# Side-chain replacements in a nanobody against a radical SAM-associated protein

The target is a TIGR03936 family radical SAM-associated protein from an Omnitrophica bacterium.

Target sequence: MVERIQLRVRFMKTGLMRYISHLDFVRLMHRVLRRAEIPYALTCGFNRHPKIKFGPALKLGKEGEVETTFFLASRVDADEFKKKMEGQLTNDIRIVDIFYEK

Starting nanobody, numbered sequentially rather than by an antibody scheme: QVQLQESGGGLVQAGGSLRLSCAASGTISVIYAMGWYRQAPGKEREFVAAISFDGIINYADSVKGRFTISRDNAKNTVYLQMNSLKPEDTAVYYCAVFDKNSDSPKDYSYWGQGTQVTVSS

Modelled complex:
């Protein structure tokens, strides 16, 4: 059986990033993954994009934590993933928890 | 490229008031929110207040009831009315804007140069 590589990441959204819409947050994650050179898996179909599962969105203006699951093509060290992603993010979006799904 | 110009800082006695202004200019697309951060010596920069394009306002707990943020949508200008000032409000106050039309997510926020607010006892 082919092993699924799923990385659970909890982001903290603060400051002005509390006003980012969910759609713009999705677009942000796609751009950050590409810039950070993460080996992400792609969705199926014609308009392929990074395969990401987003948890419940926060209300606009609310700061807090958001859950995100990244599907990867190959494993990346969790600390390296955090460094690479945060190197492409504004300081108002930070990773506060990260682990692989079993 | 957005340029931000803060004004209104200065020295004031405890209990006094100041009004900060921040005007955004330059190549401005759609500003989704504008706000204020502050940084005291030896501390990290902290959020103070912000107002979204839609009028959603948020304050840090430490300033609620004393500070009021407002925005002139026609002028891309934000104001911070600071009443009942305390020595712990002493900091450099930075204006910031959220404009998502940058090529890099790190550039979604534009920052002013800061204006010093000093509250003496």

Every structure and outcome below is a computed prediction, and none rests on a binding measurement.

## S104E and K106Y

The first step, S104E with K106Y in CDR3, is predicted to be strongly deleterious. In the parent, S104 grazes target R31 and R35, while K106 packs against target Q88 and L89 and hydrogen-bonds to the G87 backbone. Glutamate might seem suited to the arginines, but the variant has no reliable bound structure, and neither replacement can be singled out.

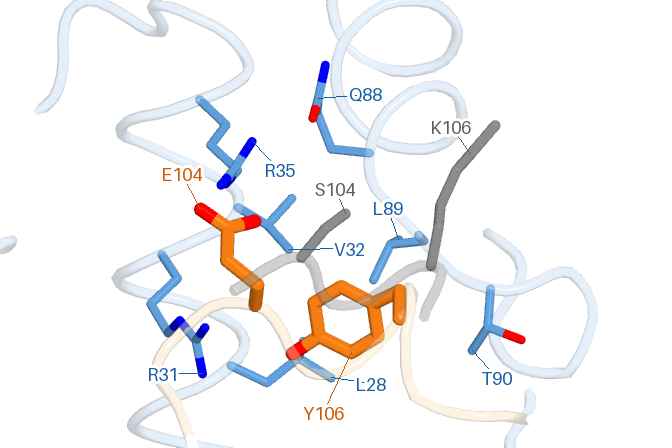
S104E and K106Y are overlaid on the parent's pose near target R31, R35, Q88 and L89, with old side chains gray, new ones orange and target residues blue. Here and below, any dashes link polar atoms that lie close in one sampled model; only those that persist from model to model count as bonds in the text.

## N58W

With N58W in CDR2, predicted affinity decreases. The parent's asparagine packs against target R18 and hydrogen-bonds to target Y19 and the G61 backbone. Tryptophan keeps only the packing. Although binder I56 gains a backbone hydrogen bond to Y19, the result suggests that polar contacts matter more here than bulk.

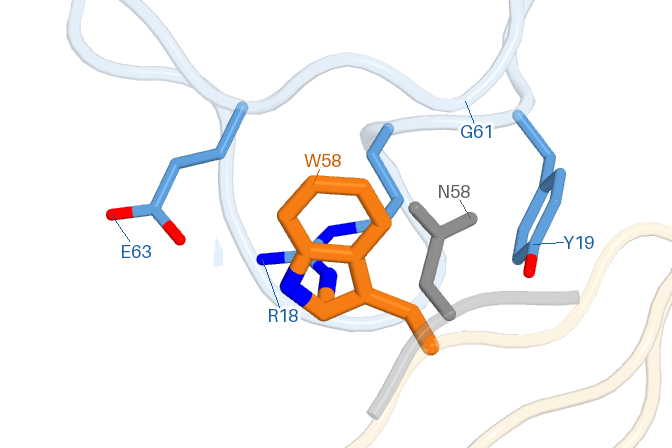
N58W is shown with target R18, Y19, G61 and E63.

## N58S and S102R

Combining N58S with S102R in CDR3 is predicted to be beneficial. The small serine keeps the asparagine's contacts and adds a backbone hydrogen bond to target Y19, as does binder I56. Position 102 loses its backbone hydrogen bond to target R31, and binder K106 loses its bond to target G87. The added bonds to Y19 are a plausible cause, though the replacements are not tested separately. Both are carried forward in the new parent.

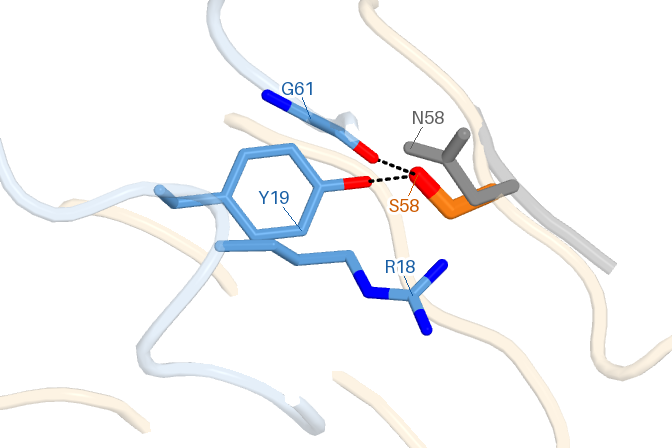
N58S is shown with target R18, Y19 and G61.

## M34P

M34P in CDR1 makes the nanobody less likely to bind, by the model. Both residues only brush target L16. Elsewhere, binder F98 loses its packing against target Y19, and binder Y32 gains a hydrogen bond to target D24. Proline restricts the backbone and lacks an amide hydrogen, so it may disturb the strand supporting the binding surface.

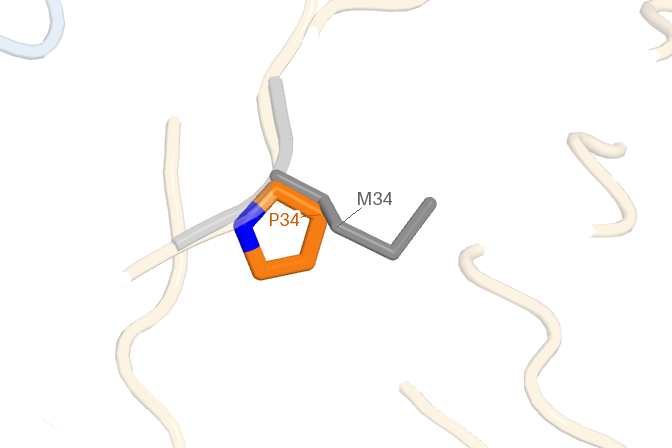
M34P is shown, with no target residue near enough to be drawn.

## A33D and S58K

Predicted affinity falls sharply when A33D in CDR1 accompanies S58K. The parent's A33 packs against target Y19, and S58 hydrogen-bonds to Y19 and G61, but the variant cannot be placed reliably. Aspartate may be costly to bury against an aromatic ring, and lysine may be repelled by target R18. Either could contribute.

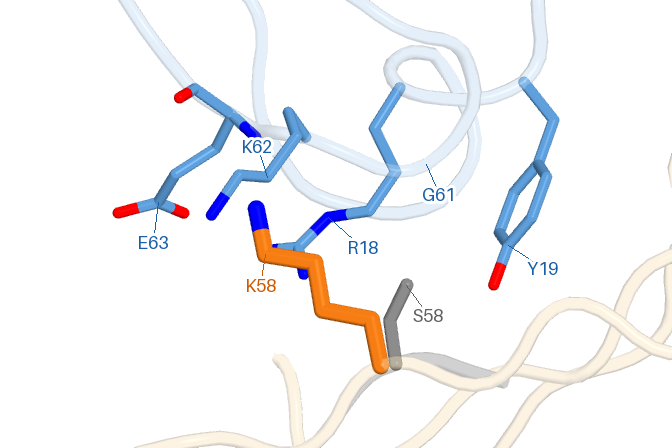
S58K is overlaid on the parent's pose near target R18, Y19, G61 and E63.

## S58N and K106D

The pair S58N and K106D is predicted to be highly deleterious. Asparagine keeps the packing on target R18 and one hydrogen bond to Y19, but loses the other and the bond to G61. D106 forms a salt bridge with target R35, giving up lysine's backbone-directed hydrogen bonds to Q88 and L89 and its packing on L89. Binder P105 also leaves target L28 and V32. The salt bridge may draw CDR3 out of position, although the reversal at 58 shares in the result.

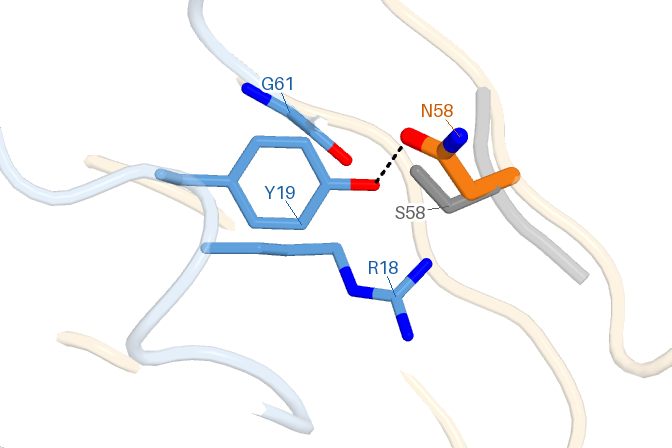
S58N is shown with target R18, Y19 and G61.

## S104R

S104R increases predicted affinity. Serine scarcely reaches target R35, whereas the longer arginine packs against it. Despite their like charges, arginines can associate through their aliphatic stems or stacked guanidinium groups, and this added packing probably accounts for the gain. The replacement is retained in the parent.

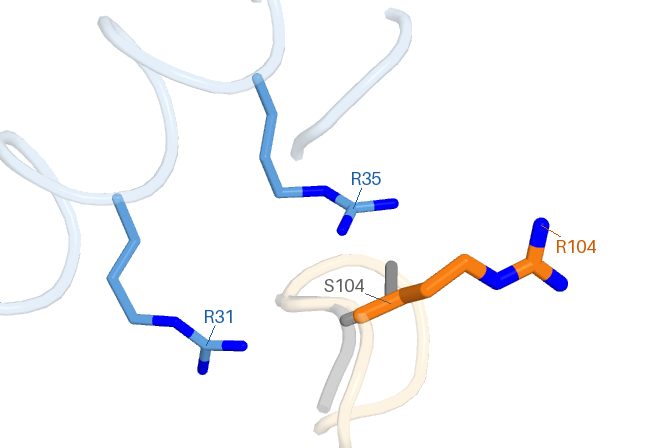
S104R is shown with target R31 and R35.

## F98I and R104S

By the model, a variant with F98I and R104S, both in CDR3, is less likely to bind. F98 packs against target L16, M17, Y19 and I20, and isoleucine reaches all but Y19. Serine gives up the packing on target R35. Since this reversal alone is predicted to cost affinity, the effect of isoleucine remains uncertain.

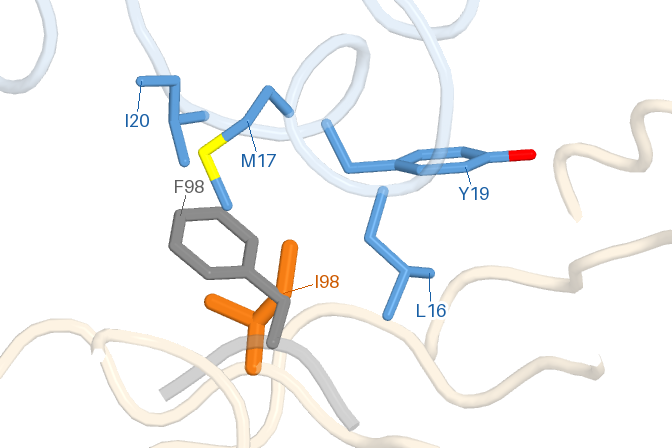
F98I is shown with target L16, M17, Y19 and I20.

## S52Y and S58L

Making S52Y and S58L together in CDR2 lowers predicted affinity. Y52 preserves serine's packing on target Y19 and adds a hydrogen bond to the L16 backbone. L58 packs against target R18 and G61 but loses all of serine's hydrogen bonds. Target Y19 gains contacts with binder D54 while losing its packing with A33 and its hydrogen bond with A50. The larger side chains appear to shift the fit around this tyrosine.

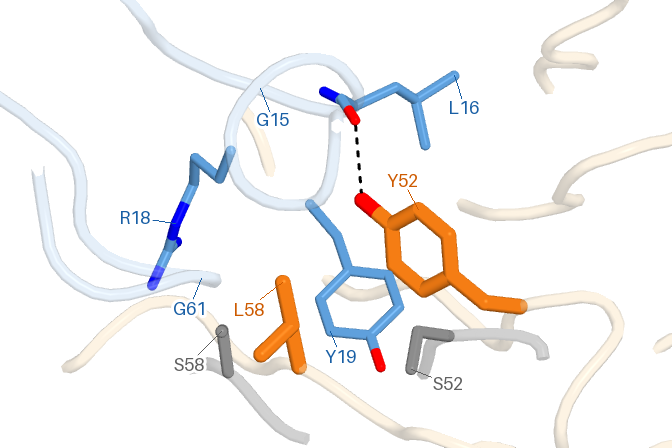
S52Y and S58L are shown with target G15, L16, R18, Y19 and G61.

## R102F and P105A

R102F with P105A in CDR3 is predicted to be deleterious. The parent's R102 backbone, which now hydrogen-bonds to target R31, loses that bond as phenylalanine packs against target I20 and L28. Proline lies against target L28, R31, V32 and R35, whereas alanine only grazes Q88 and T90. Binder K100 also loses its salt bridge with target D24, and R104 leaves R35. Together these changes suggest a rearranged loop.

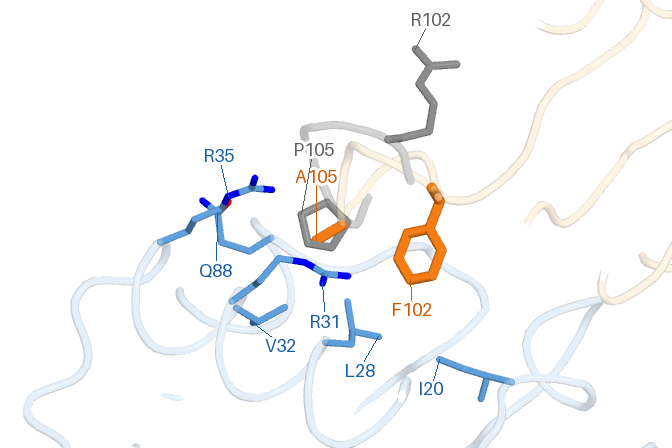
R102F and P105A are shown with target I20, L28, R31, V32, R35 and Q88.

## A50K and S52I

The model finds the nanobody far less likely to bind with A50K and S52I in CDR2. Both original residues pack against target Y19, and the A50 backbone hydrogen-bonds to it. No dependable pose emerges for the variant. Crowding around the tyrosine is a reasonable inference, but the two replacements cannot be separated.

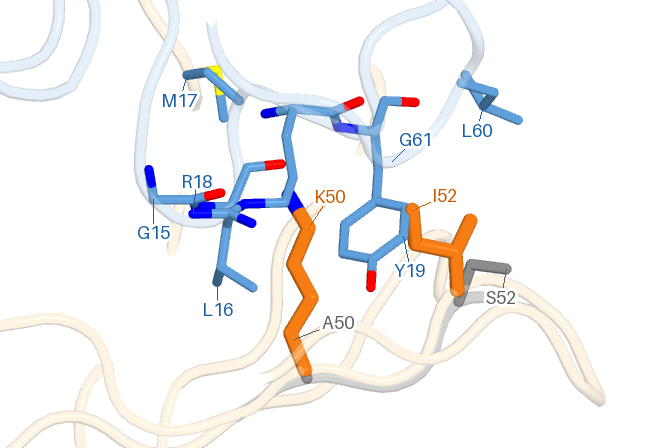
A50K and S52I are overlaid on the parent's pose near target L16, R18, Y19 and L60.

## S52R

Predicted affinity decreases with S52R. Arginine keeps serine's packing against target Y19 and extends to L60. Binder I56 loses its packing on Y19, while binder Y32 gains some. The contacts do not clearly explain the outcome, although every variant tested with a larger residue at 52 fares worse than its parent.

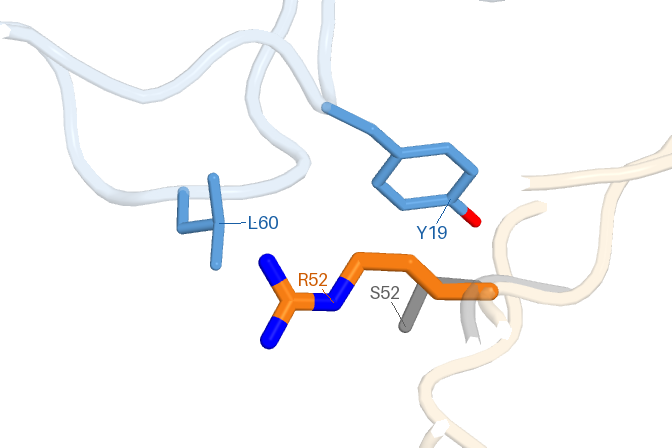
S52R is shown with target Y19 and L60.

## F98N

The single replacement F98N causes a large drop in predicted affinity. In the parent, the phenyl ring covers the largely nonpolar patch of target L16, M17, Y19 and I20. With asparagine, the model finds no credible binding arrangement. A short polar amide probably leaves this patch poorly filled and is itself costly to bury.

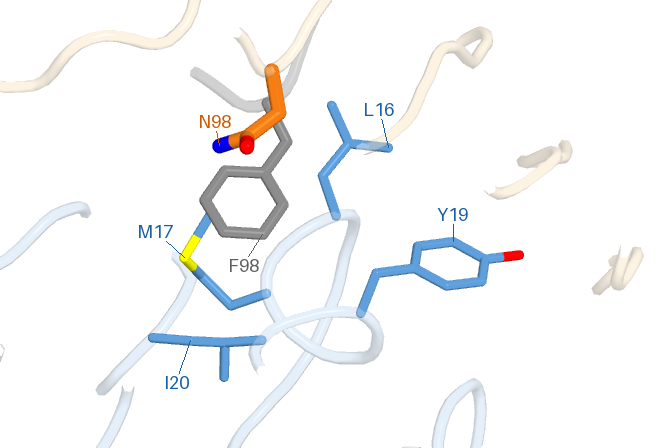
F98N is overlaid on the parent's pose near target L16, M17, Y19 and I20.

## V97W and P105Y

This step pairs V97W with P105Y in CDR3 and is predicted to be deleterious. V97 has only slight contact with target L16, and tryptophan makes no consistent target contact. Tyrosine trades proline's packing along the target helix for glancing contacts with R35 and Q88. Binder R102 and R104 lose their contacts with target R31 and R35, respectively. Proline's fit may be the main loss, but tryptophan could also contribute.

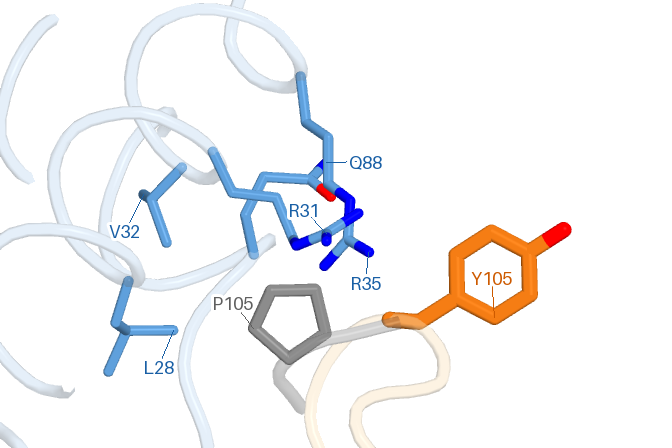
P105Y is shown with target L28, R31, V32, R35 and Q88.

## A33Y

With A33Y, the nanobody is much less likely to bind, by the model. The parent's methyl group rests against target Y19, and the variant yields no trustworthy complex. There is probably too little room for a second aromatic ring here.

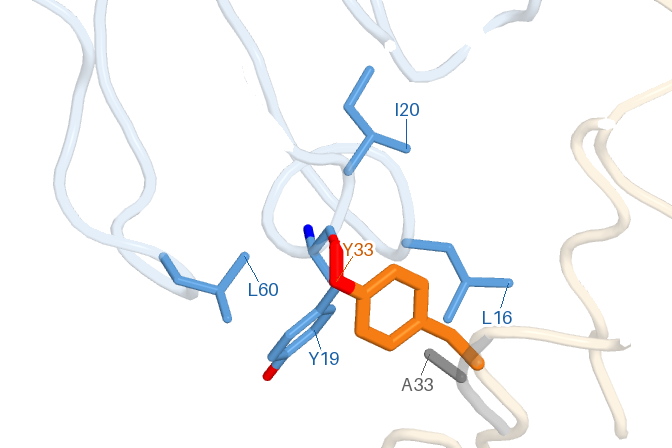
A33Y is overlaid on the parent's pose near target L16, Y19, I20 and L60.

## I51M and P105Q

Predicted affinity declines for I51M in CDR2 combined with P105Q. Either residue at 51 makes only marginal contact with target Y19. Glutamine loses proline's packing on target L28, R31 and V32 and merely brushes R35. Binder K106 gains contacts with target G87, Q88 and T90, but R102 loses its hydrogen bond to target R31. The contacts point to the loss of proline, though this step does not isolate it.

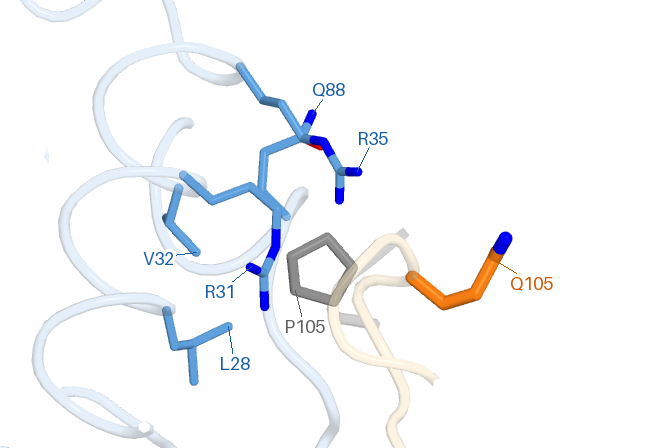
P105Q is shown with target L28, R31, V32, R35 and Q88.

## The resulting design

The best design carries N58S, S102R and S104R. Its predicted affinity exceeds that of the starting nanobody, and the model has moderate confidence in its interface.

Final sequence: QVQLQESGGGLVQAGGSLRLSCAASGTISVIYAMGWYRQAPGKEREFVAAISFDGIISYADSVKGRFTISRDNAKNTVYLQMNSLKPEDTAVYYCAVFDKNRDRPKDYSYWGQGTQVTVSS

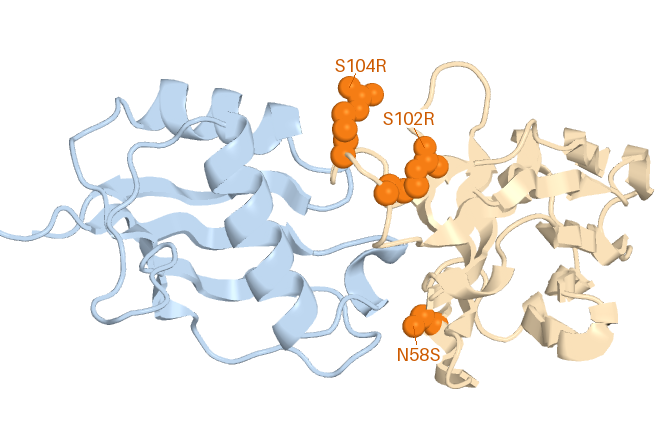
The final complex is shown with the target pale blue, the nanobody pale orange and the replaced side chains as orange spheres.

## What the target wants from a binder

Around target Y19, the predictions favor small side chains: binder A33, A50, S52 and S58. Serine at 58 also supplies hydrogen bonding to Y19 and the G61 backbone. The adjoining target patch of L16, M17 and I20 favors a large hydrophobic residue, supplied by binder F98.

Along the target helix from D24 to R35, the favored CDR3 has compact, rigid P105 against L28 and V32, R104 packed on R35, and K106 beside target Q88 and L89. The support for P105 and K106 comes only from paired replacements. The final model also has a salt bridge from binder K100 to target D24, binder Y108 against target M17 and L28, and framework Y37 and R45 engaging target D92, but these positions are not varied.

The predictions argue against bulk or charge in the small positions around target Y19, a small polar residue at binder position 98, and proline at 34. They also caution against designing by charge alone: both variants that add an acidic residue near target R35 fare much worse, while an arginine that packs against it is favored.